The target is a GIY-YIG nuclease family protein from Bacteroidota.

Target sequence: MYFAYVIQCINFPDYFYKGHCENLEVRLKQHNSLKTKSNKHYAPFRIVYFEPFDTRDQAILKEKYWKTGAGRRYLQKILITVP

Starting nanobody, numbered sequentially like the target: QVQLQESGGGLVQAGGSLRLSCAASGNSFSDFWMGWYRQAPGKERELVASILPGNLTNYADSVKGRFTISRDNAKNTVYLQMNSLKPEDTAVYYCAAGDLRRRKHYIIEEILPDYWGQGTQVTVSS

Modelled complex:
């Protein structure tokens, strides 16, 4: 099982990061241990949203979609209900 | 098809501890999302803690640092260790479970379980 996920910066609630992984706990710990260069200044994070997939390629495609303008608008609609 | 059975509820003084257990019958739940919800009188049911495959945990802000969710996949059992209990923790606590393969997406704070237990009363006196 593979995941496409969205994490939210705890200290800056409007900042979100999108990724994919095989293990949500391991990946979240990597983000919170400052091992990712792209978002290390925004740790700590929490997972707010995920979609499970049978293949890694499906999870990667979903992550790529979320990084488009249409994908960002989709996530804004569903995450607006998160305080 | 799947049954969840809670145990370990009861009456405890403020500052005390309880450990809730939830035994699942049926297939292995190692690939399932598991969670604890609670419902106080006159309030809506709320997620207290959840645990995903790979042991990723999530907690309501009101219980962080006091409650710990864990699971034993060999026993198909999920636990909620509740420490430093407060009167506002008084509620019926429900075990819940969901097959992560049944839905296309999950919002962590809005996961709708597929299965529910009967509930166990926790009462915290001052």

Every structure and outcome described here was computed, and none was measured.

The first variant changed the nanobody's leucine 52 to phenylalanine in CDR2 and isoleucine 107 to glutamate in CDR3. These residues had packed against target Phe50 and Tyr49, respectively. Predicted affinity was lower than for the starting design, which remained the baseline. No reliable binding mode emerged, perhaps because of added bulk at one hydrophobic contact or charge at the other.

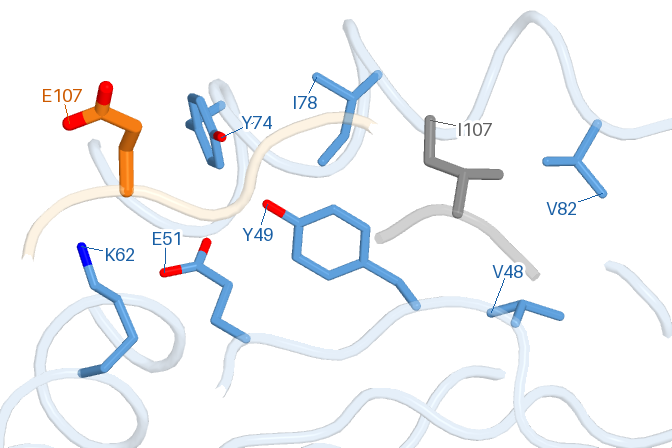
Isoleucine 107 to glutamate, overlaid on the baseline pose near target Tyr49 and Ile78, with the old side chain gray, the new orange and the target blue. Throughout, dashed lines are the polar contacts of just the one model drawn; the description keeps to bonds found in a majority of the models.

Phenylalanine 32 to asparagine, in CDR1, was paired with glutamate 110 to glycine, in CDR3. Phe32 had no consistent target contact, and Glu110 only grazed target Thr81. The predicted effect was negative, and the nanobody's placement became uncertain. Such sparse contacts did not explain the loss.

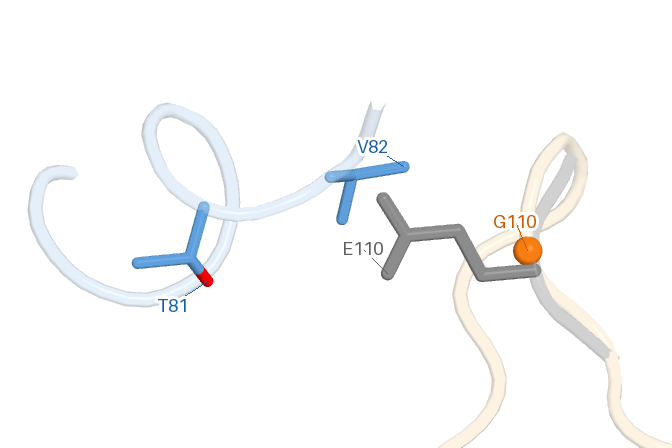
Glutamate 110 to glycine, with target Thr81 and Val82.

The next variant changed leucine 56 to aspartate and isoleucine 107 to leucine. In CDR2, Leu56 had rested on target Leu24, Glu25 and Ile47, while Ile107 lay against target Tyr49. The pair was predicted to be harmful and gave no dependable pose. Aspartate would put a negative charge beside Glu25 and two hydrophobic side chains, a plausible cause, although the leucine might also have contributed.

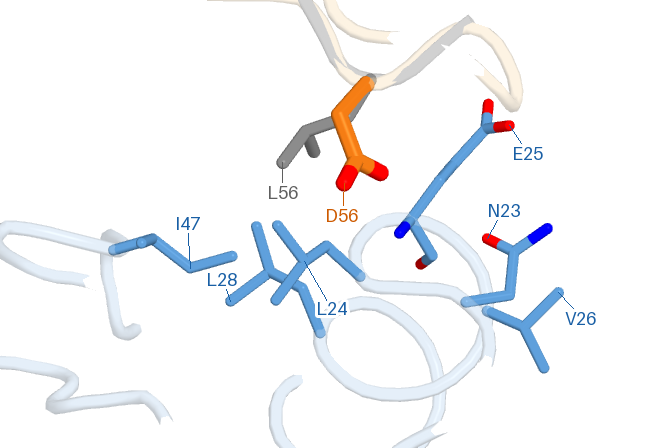
Leucine 56 to aspartate, overlaid on the baseline pose near target Leu24, Glu25 and Ile47.

Within CDR3, lysine 104 to asparagine accompanied tyrosine 106 to valine. Lys104 had brushed target Glu51 and Pro52, whereas Tyr106 packed on target Phe50 and Pro52 and formed a backbone hydrogen bond with Phe50. Predicted affinity fell, and the complex was poorly defined. Valine could keep a backbone bond but probably could not replace the ring's broad packing surface.

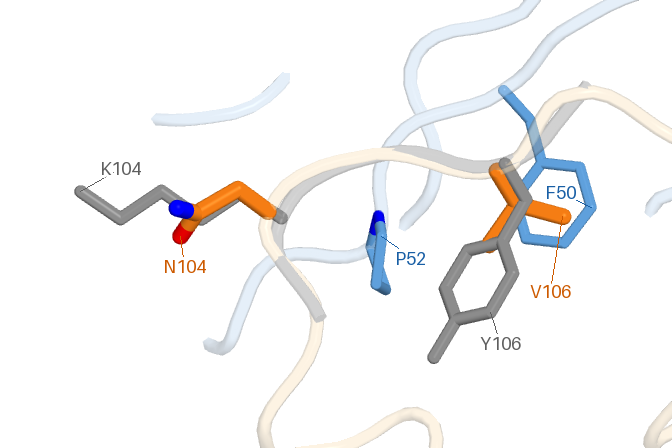
Tyrosine 106 to valine and lysine 104 to asparagine, with target Phe50 and Pro52.

Arginine 101 to serine and histidine 105 to tyrosine altered two other CDR3 contacts. Arg101 had lain against target Met1, and His105 against target Tyr49 and Glu51. The predicted effect was negative, with no trustworthy pose. Serine may have been too short to reach Met1, or tyrosine too large for its site.

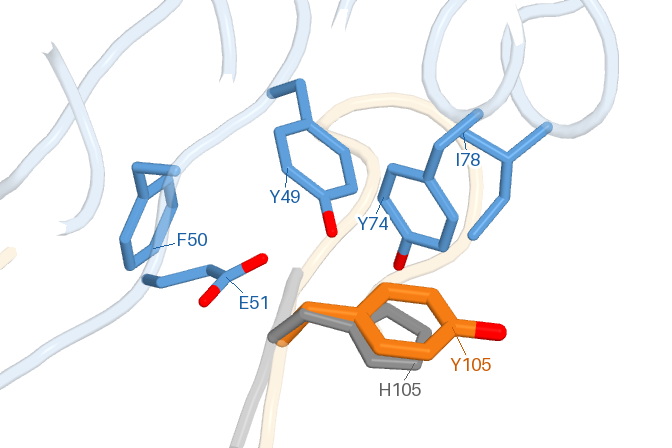
Histidine 105 to tyrosine, with target Tyr49, Glu51 and Tyr74.

Leucine 52 to tyrosine was combined with lysine 104 to tyrosine, replacing a contact with target Phe50 and a light touch on target Glu51 and Pro52. Predicted affinity was lower, and the binding mode was unresolved. Both aromatic substitutions at 52 had now accompanied losses, suggesting limited room, though neither was tested alone.

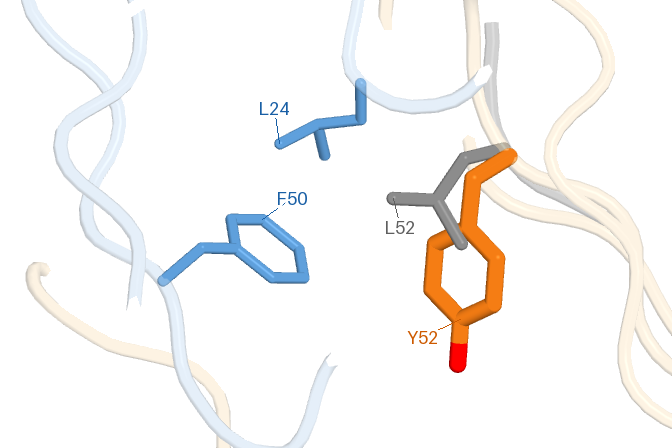
Leucine 52 to tyrosine, with target Leu24 and Phe50.

Another variant changed asparagine 55 to glycine in CDR2 and histidine 105 to serine. Asn55 had just reached target Glu25, and His105 packed on target Tyr49 and Glu51. The combination was predicted to be helpful and became the baseline. Ser105 kept both contacts and added a hydrogen bond to Tyr49, while Gly55 still grazed Glu25. Nanobody Arg101 also gained a salt bridge with target Asp54. A small hydroxyl-bearing side chain may have suited the space beside Tyr49, though the glycine could have shared the credit.

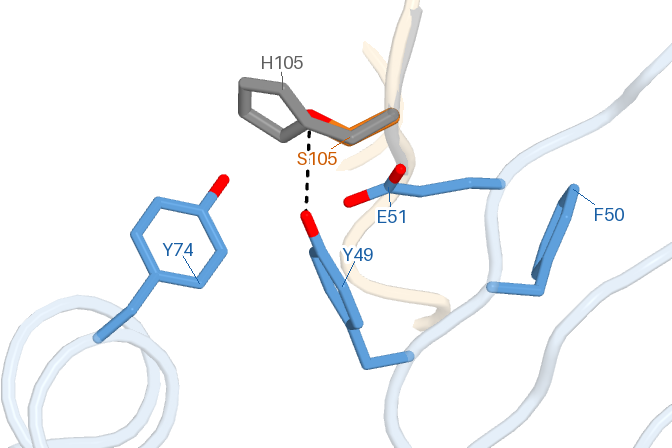
Histidine 105 to serine, with target Tyr49 and Glu51.

Glycine 54 to serine, in CDR2, came with arginine 103 to glycine, in CDR3. Gly54 had skimmed target Asn23 and Glu25, and Arg103 had skimmed target Pro52. Predicted affinity was much lower, and no credible pose remained. The contacts offered little explanation, but adding or removing glycine can change the shapes a loop adopts.

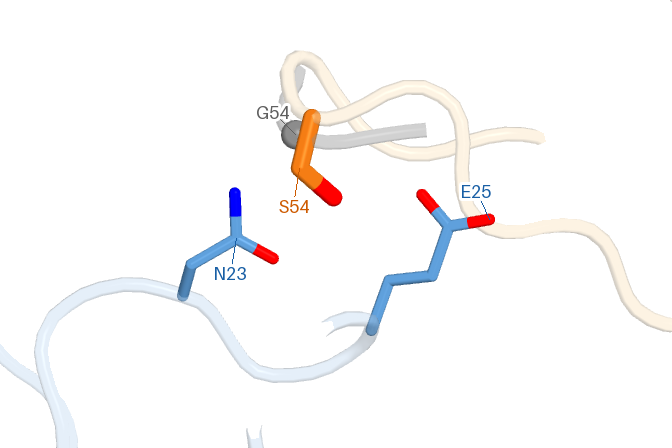
Glycine 54 to serine, overlaid on the baseline pose near target Asn23 and Glu25.

Two tyrosines entered CDR3 through leucine 100 to tyrosine and glutamate 110 to tyrosine. Leu100 had nestled against target Met1, Phe3 and Phe50, while Glu110 lay at the edge of target Thr81. The predicted effect was strongly negative, leaving the placement uncertain. A rigid ring may have crowded the hydrophobic site that leucine occupied.

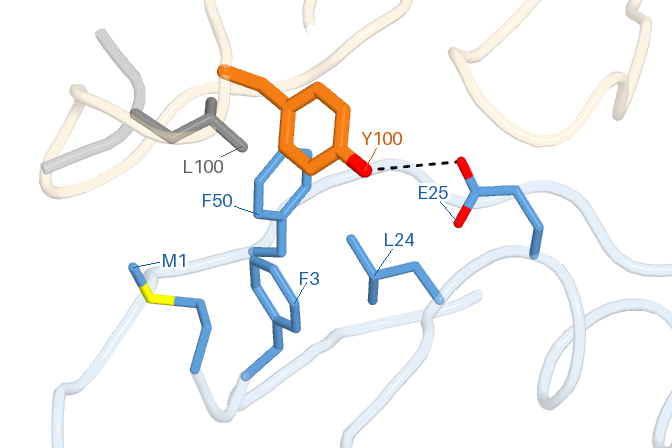
Leucine 100 to tyrosine, with target Met1, Phe3 and Phe50.

Leucine 100 to phenylalanine altered the same site, alongside isoleucine 108 to serine. Ile108, in CDR3, had packed on target Val48 and shared a backbone hydrogen bond with it. This pair was predicted to be very harmful and yielded no reliable complex. Crowding at 100 was again possible, but serine also removed hydrophobic surface and favors an extended strand less than isoleucine does.

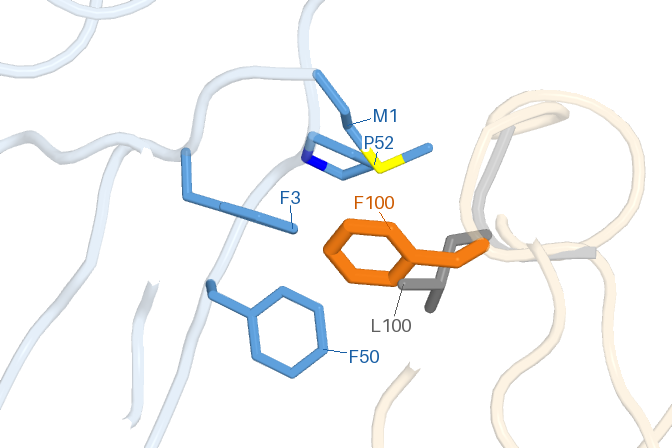
Leucine 100 to phenylalanine, overlaid on the baseline pose near target Met1, Phe3 and Phe50.

Glycine 98 to leucine and glutamate 110 to leucine came next, both in CDR3. Gly98 had no lasting target contact, and Glu110 grazed target Thr81. Predicted affinity was higher, and both substitutions entered the baseline. Leu98 made no consistent contact, Leu110 lightly touched target Thr81 and Pro83, and nanobody Glu109 now packed on Pro83. However, Leu100 lost target Phe3, and Arg101 lost its salt bridge. These mixed changes did not clearly explain the gain, which may have reflected loop shape.

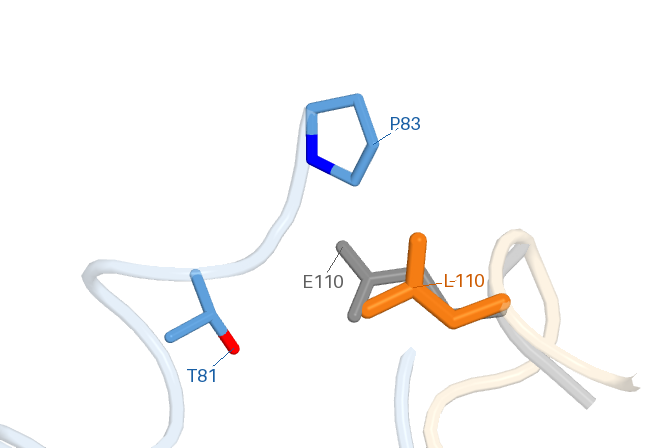
Glutamate 110 to leucine, with target Thr81 and Pro83.

Serine 105 to isoleucine was tried with isoleucine 108 to methionine. Ser105 had hydrogen-bonded to target Tyr49, and Ile108 had packed and paired with target Val48. The predicted effect was negative. Met108 kept the backbone bond and spread across target Ile47, Val48 and Phe50. Ile105 still packed on Tyr49 and Glu51 but could not form the hydrogen bond, and nanobody Glu109 left target Pro83. These losses apparently outweighed both the wider packing and the separation of like charges on nanobody Lys104 and target Lys62.

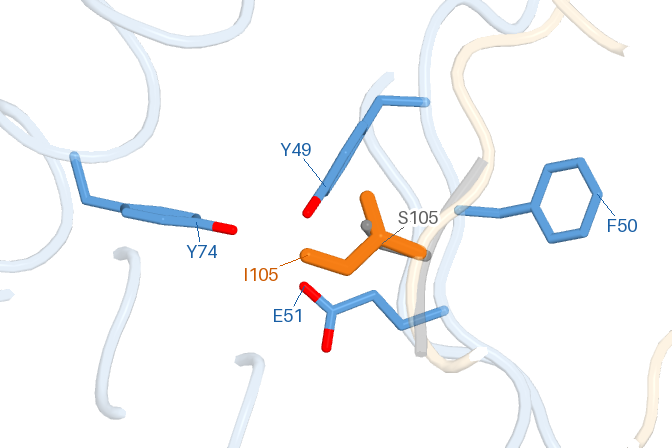
Serine 105 to isoleucine, with target Tyr49 and Glu51.

In CDR2, leucine 52 to phenylalanine returned, now with glycine 54 to alanine. Leu52 had packed on target Phe50, and Gly54 had skimmed target Asn23 and Glu25. Predicted affinity dropped sharply, and the pose was undetermined. Both substitutions added bulk where earlier enlargements had accompanied losses, so either position might have lacked room.

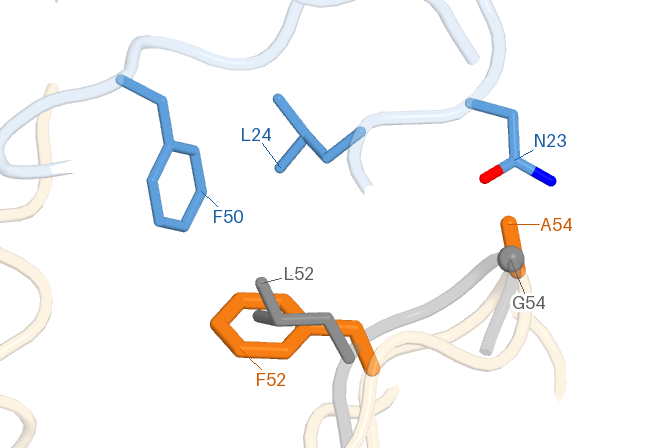
Glycine 54 to alanine and leucine 52 to phenylalanine, with target Asn23, Leu24 and Phe50.

Aspartate 99 to asparagine and glutamate 109 to aspartate followed in CDR3. Asp99 had no persistent target contact, while Glu109 formed a salt bridge with target Arg46 and packed on target Pro83. The variant was predicted to be helpful and became the baseline. Asp109 kept the bridge but lost Pro83, and Asn99 still made no consistent contact. Elsewhere, Leu56 regained packing on target Ile47, and Arg101 recovered its bridge with target Asp54. The shorter acid or the neutralized position 99 may have let the loops settle more favorably.

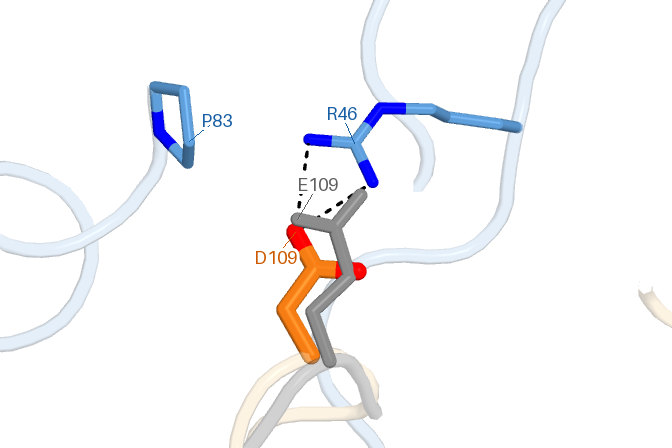
Glutamate 109 to aspartate, with target Arg46 and Pro83.

Serine 105 to asparagine was paired with isoleucine 111 to leucine, also in CDR3. Ser105 had hydrogen-bonded to target Tyr49, and Ile111 had packed on target Phe50. Predicted affinity was lower. Asn105 retained its packing and hydrogen-bonded to both target Tyr49 and Tyr74, but Leu111 had no stable target contact. The lost Phe50 packing may have cost more than the extra hydrogen bond provided.

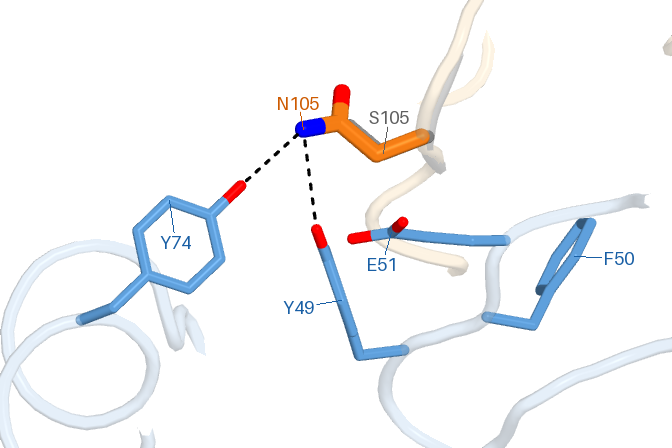
Serine 105 to asparagine, with target Tyr49 and Tyr74.

Serine 105 to valine and tyrosine 106 to threonine replaced the hydroxyl bonded to target Tyr49 and the ring resting on target Phe50 and Pro52. The predicted effect was strongly negative, with no dependable binding mode. Losing a hydrogen bond and aromatic packing together was the likely reason, consistent with earlier variants at both positions.

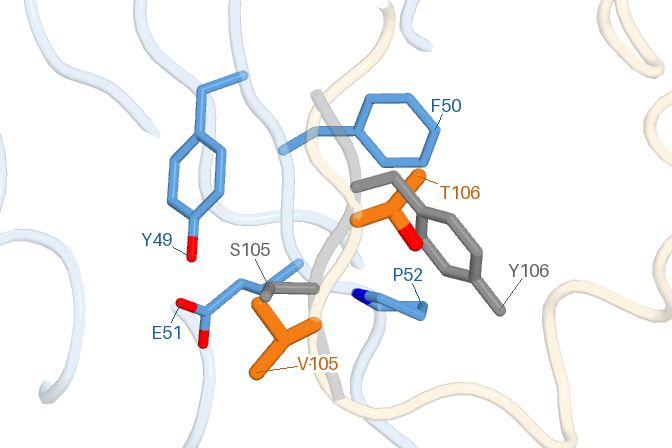
Tyrosine 106 to threonine and serine 105 to valine, with target Tyr49, Phe50 and Pro52.

Leucine 100 to proline was combined with isoleucine 111 to leucine. Both original residues had packed on target Phe50. The pair was predicted to be very harmful, and the placement was unresolved. Proline may have distorted CDR3, compounding the lost contact previously seen with Leu111.

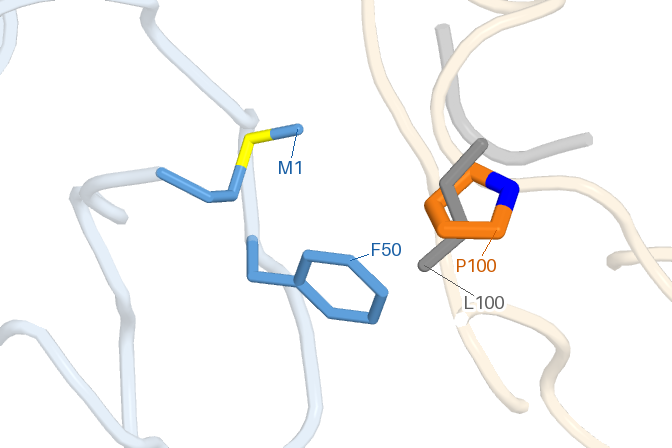
Leucine 100 to proline, with target Met1 and Phe50.

The best design carried Gly55, Leu98, Asn99, Ser105, Asp109 and Leu110. Its interface was confidently modelled, and its predicted affinity was much higher than that of the starting nanobody.

Final sequence: QVQLQESGGGLVQAGGSLRLSCAASGNSFSDFWMGWYRQAPGKERELVASILPGGLTNYADSVKGRFTISRDNAKNTVYLQMNSLKPEDTAVYYCAALNLRRRKSYIIDLILPDYWGQGTQVTVSS

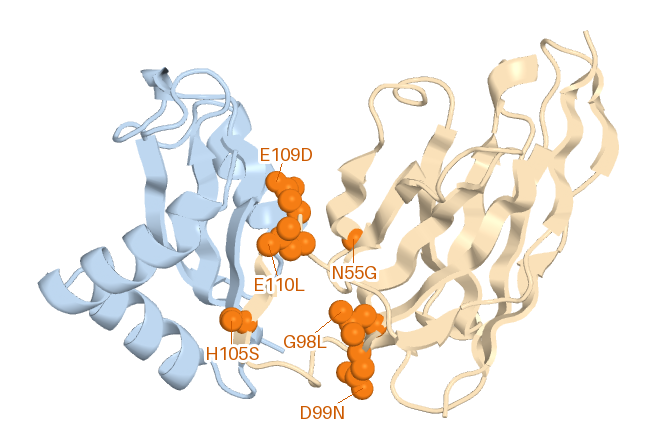
The final complex, with the target pale blue, the nanobody pale orange and side chains differing from the start as orange spheres.

Overall, the predictions favored a CDR3 paired with the target's strand, through backbone hydrogen bonds from Tyr106 to Phe50 and from Ile108 to Val48. Around target Phe50, they favored aliphatic side chains at nanobody positions 52, 100 and 111 and an aromatic ring at 106. Leu56 against target Leu28 and Ile47, and Ile107 against target Tyr49 and Ile78, extended the hydrophobic surface. The preferred polar residues were a small hydrogen-bonding side chain at 105 for target Tyr49, an acid at 109 for target Arg46, and arginine at 101 for target Asp54.

The predictions disfavored rings at nanobody positions 52 and 100, proline at 100, acids at 56 and 107, anything larger than glycine at 54, hydrophobic replacements at 105, smaller residues at 106, and leucine at 111. Because every substitution came with a partner, each of these preferences remained an inference.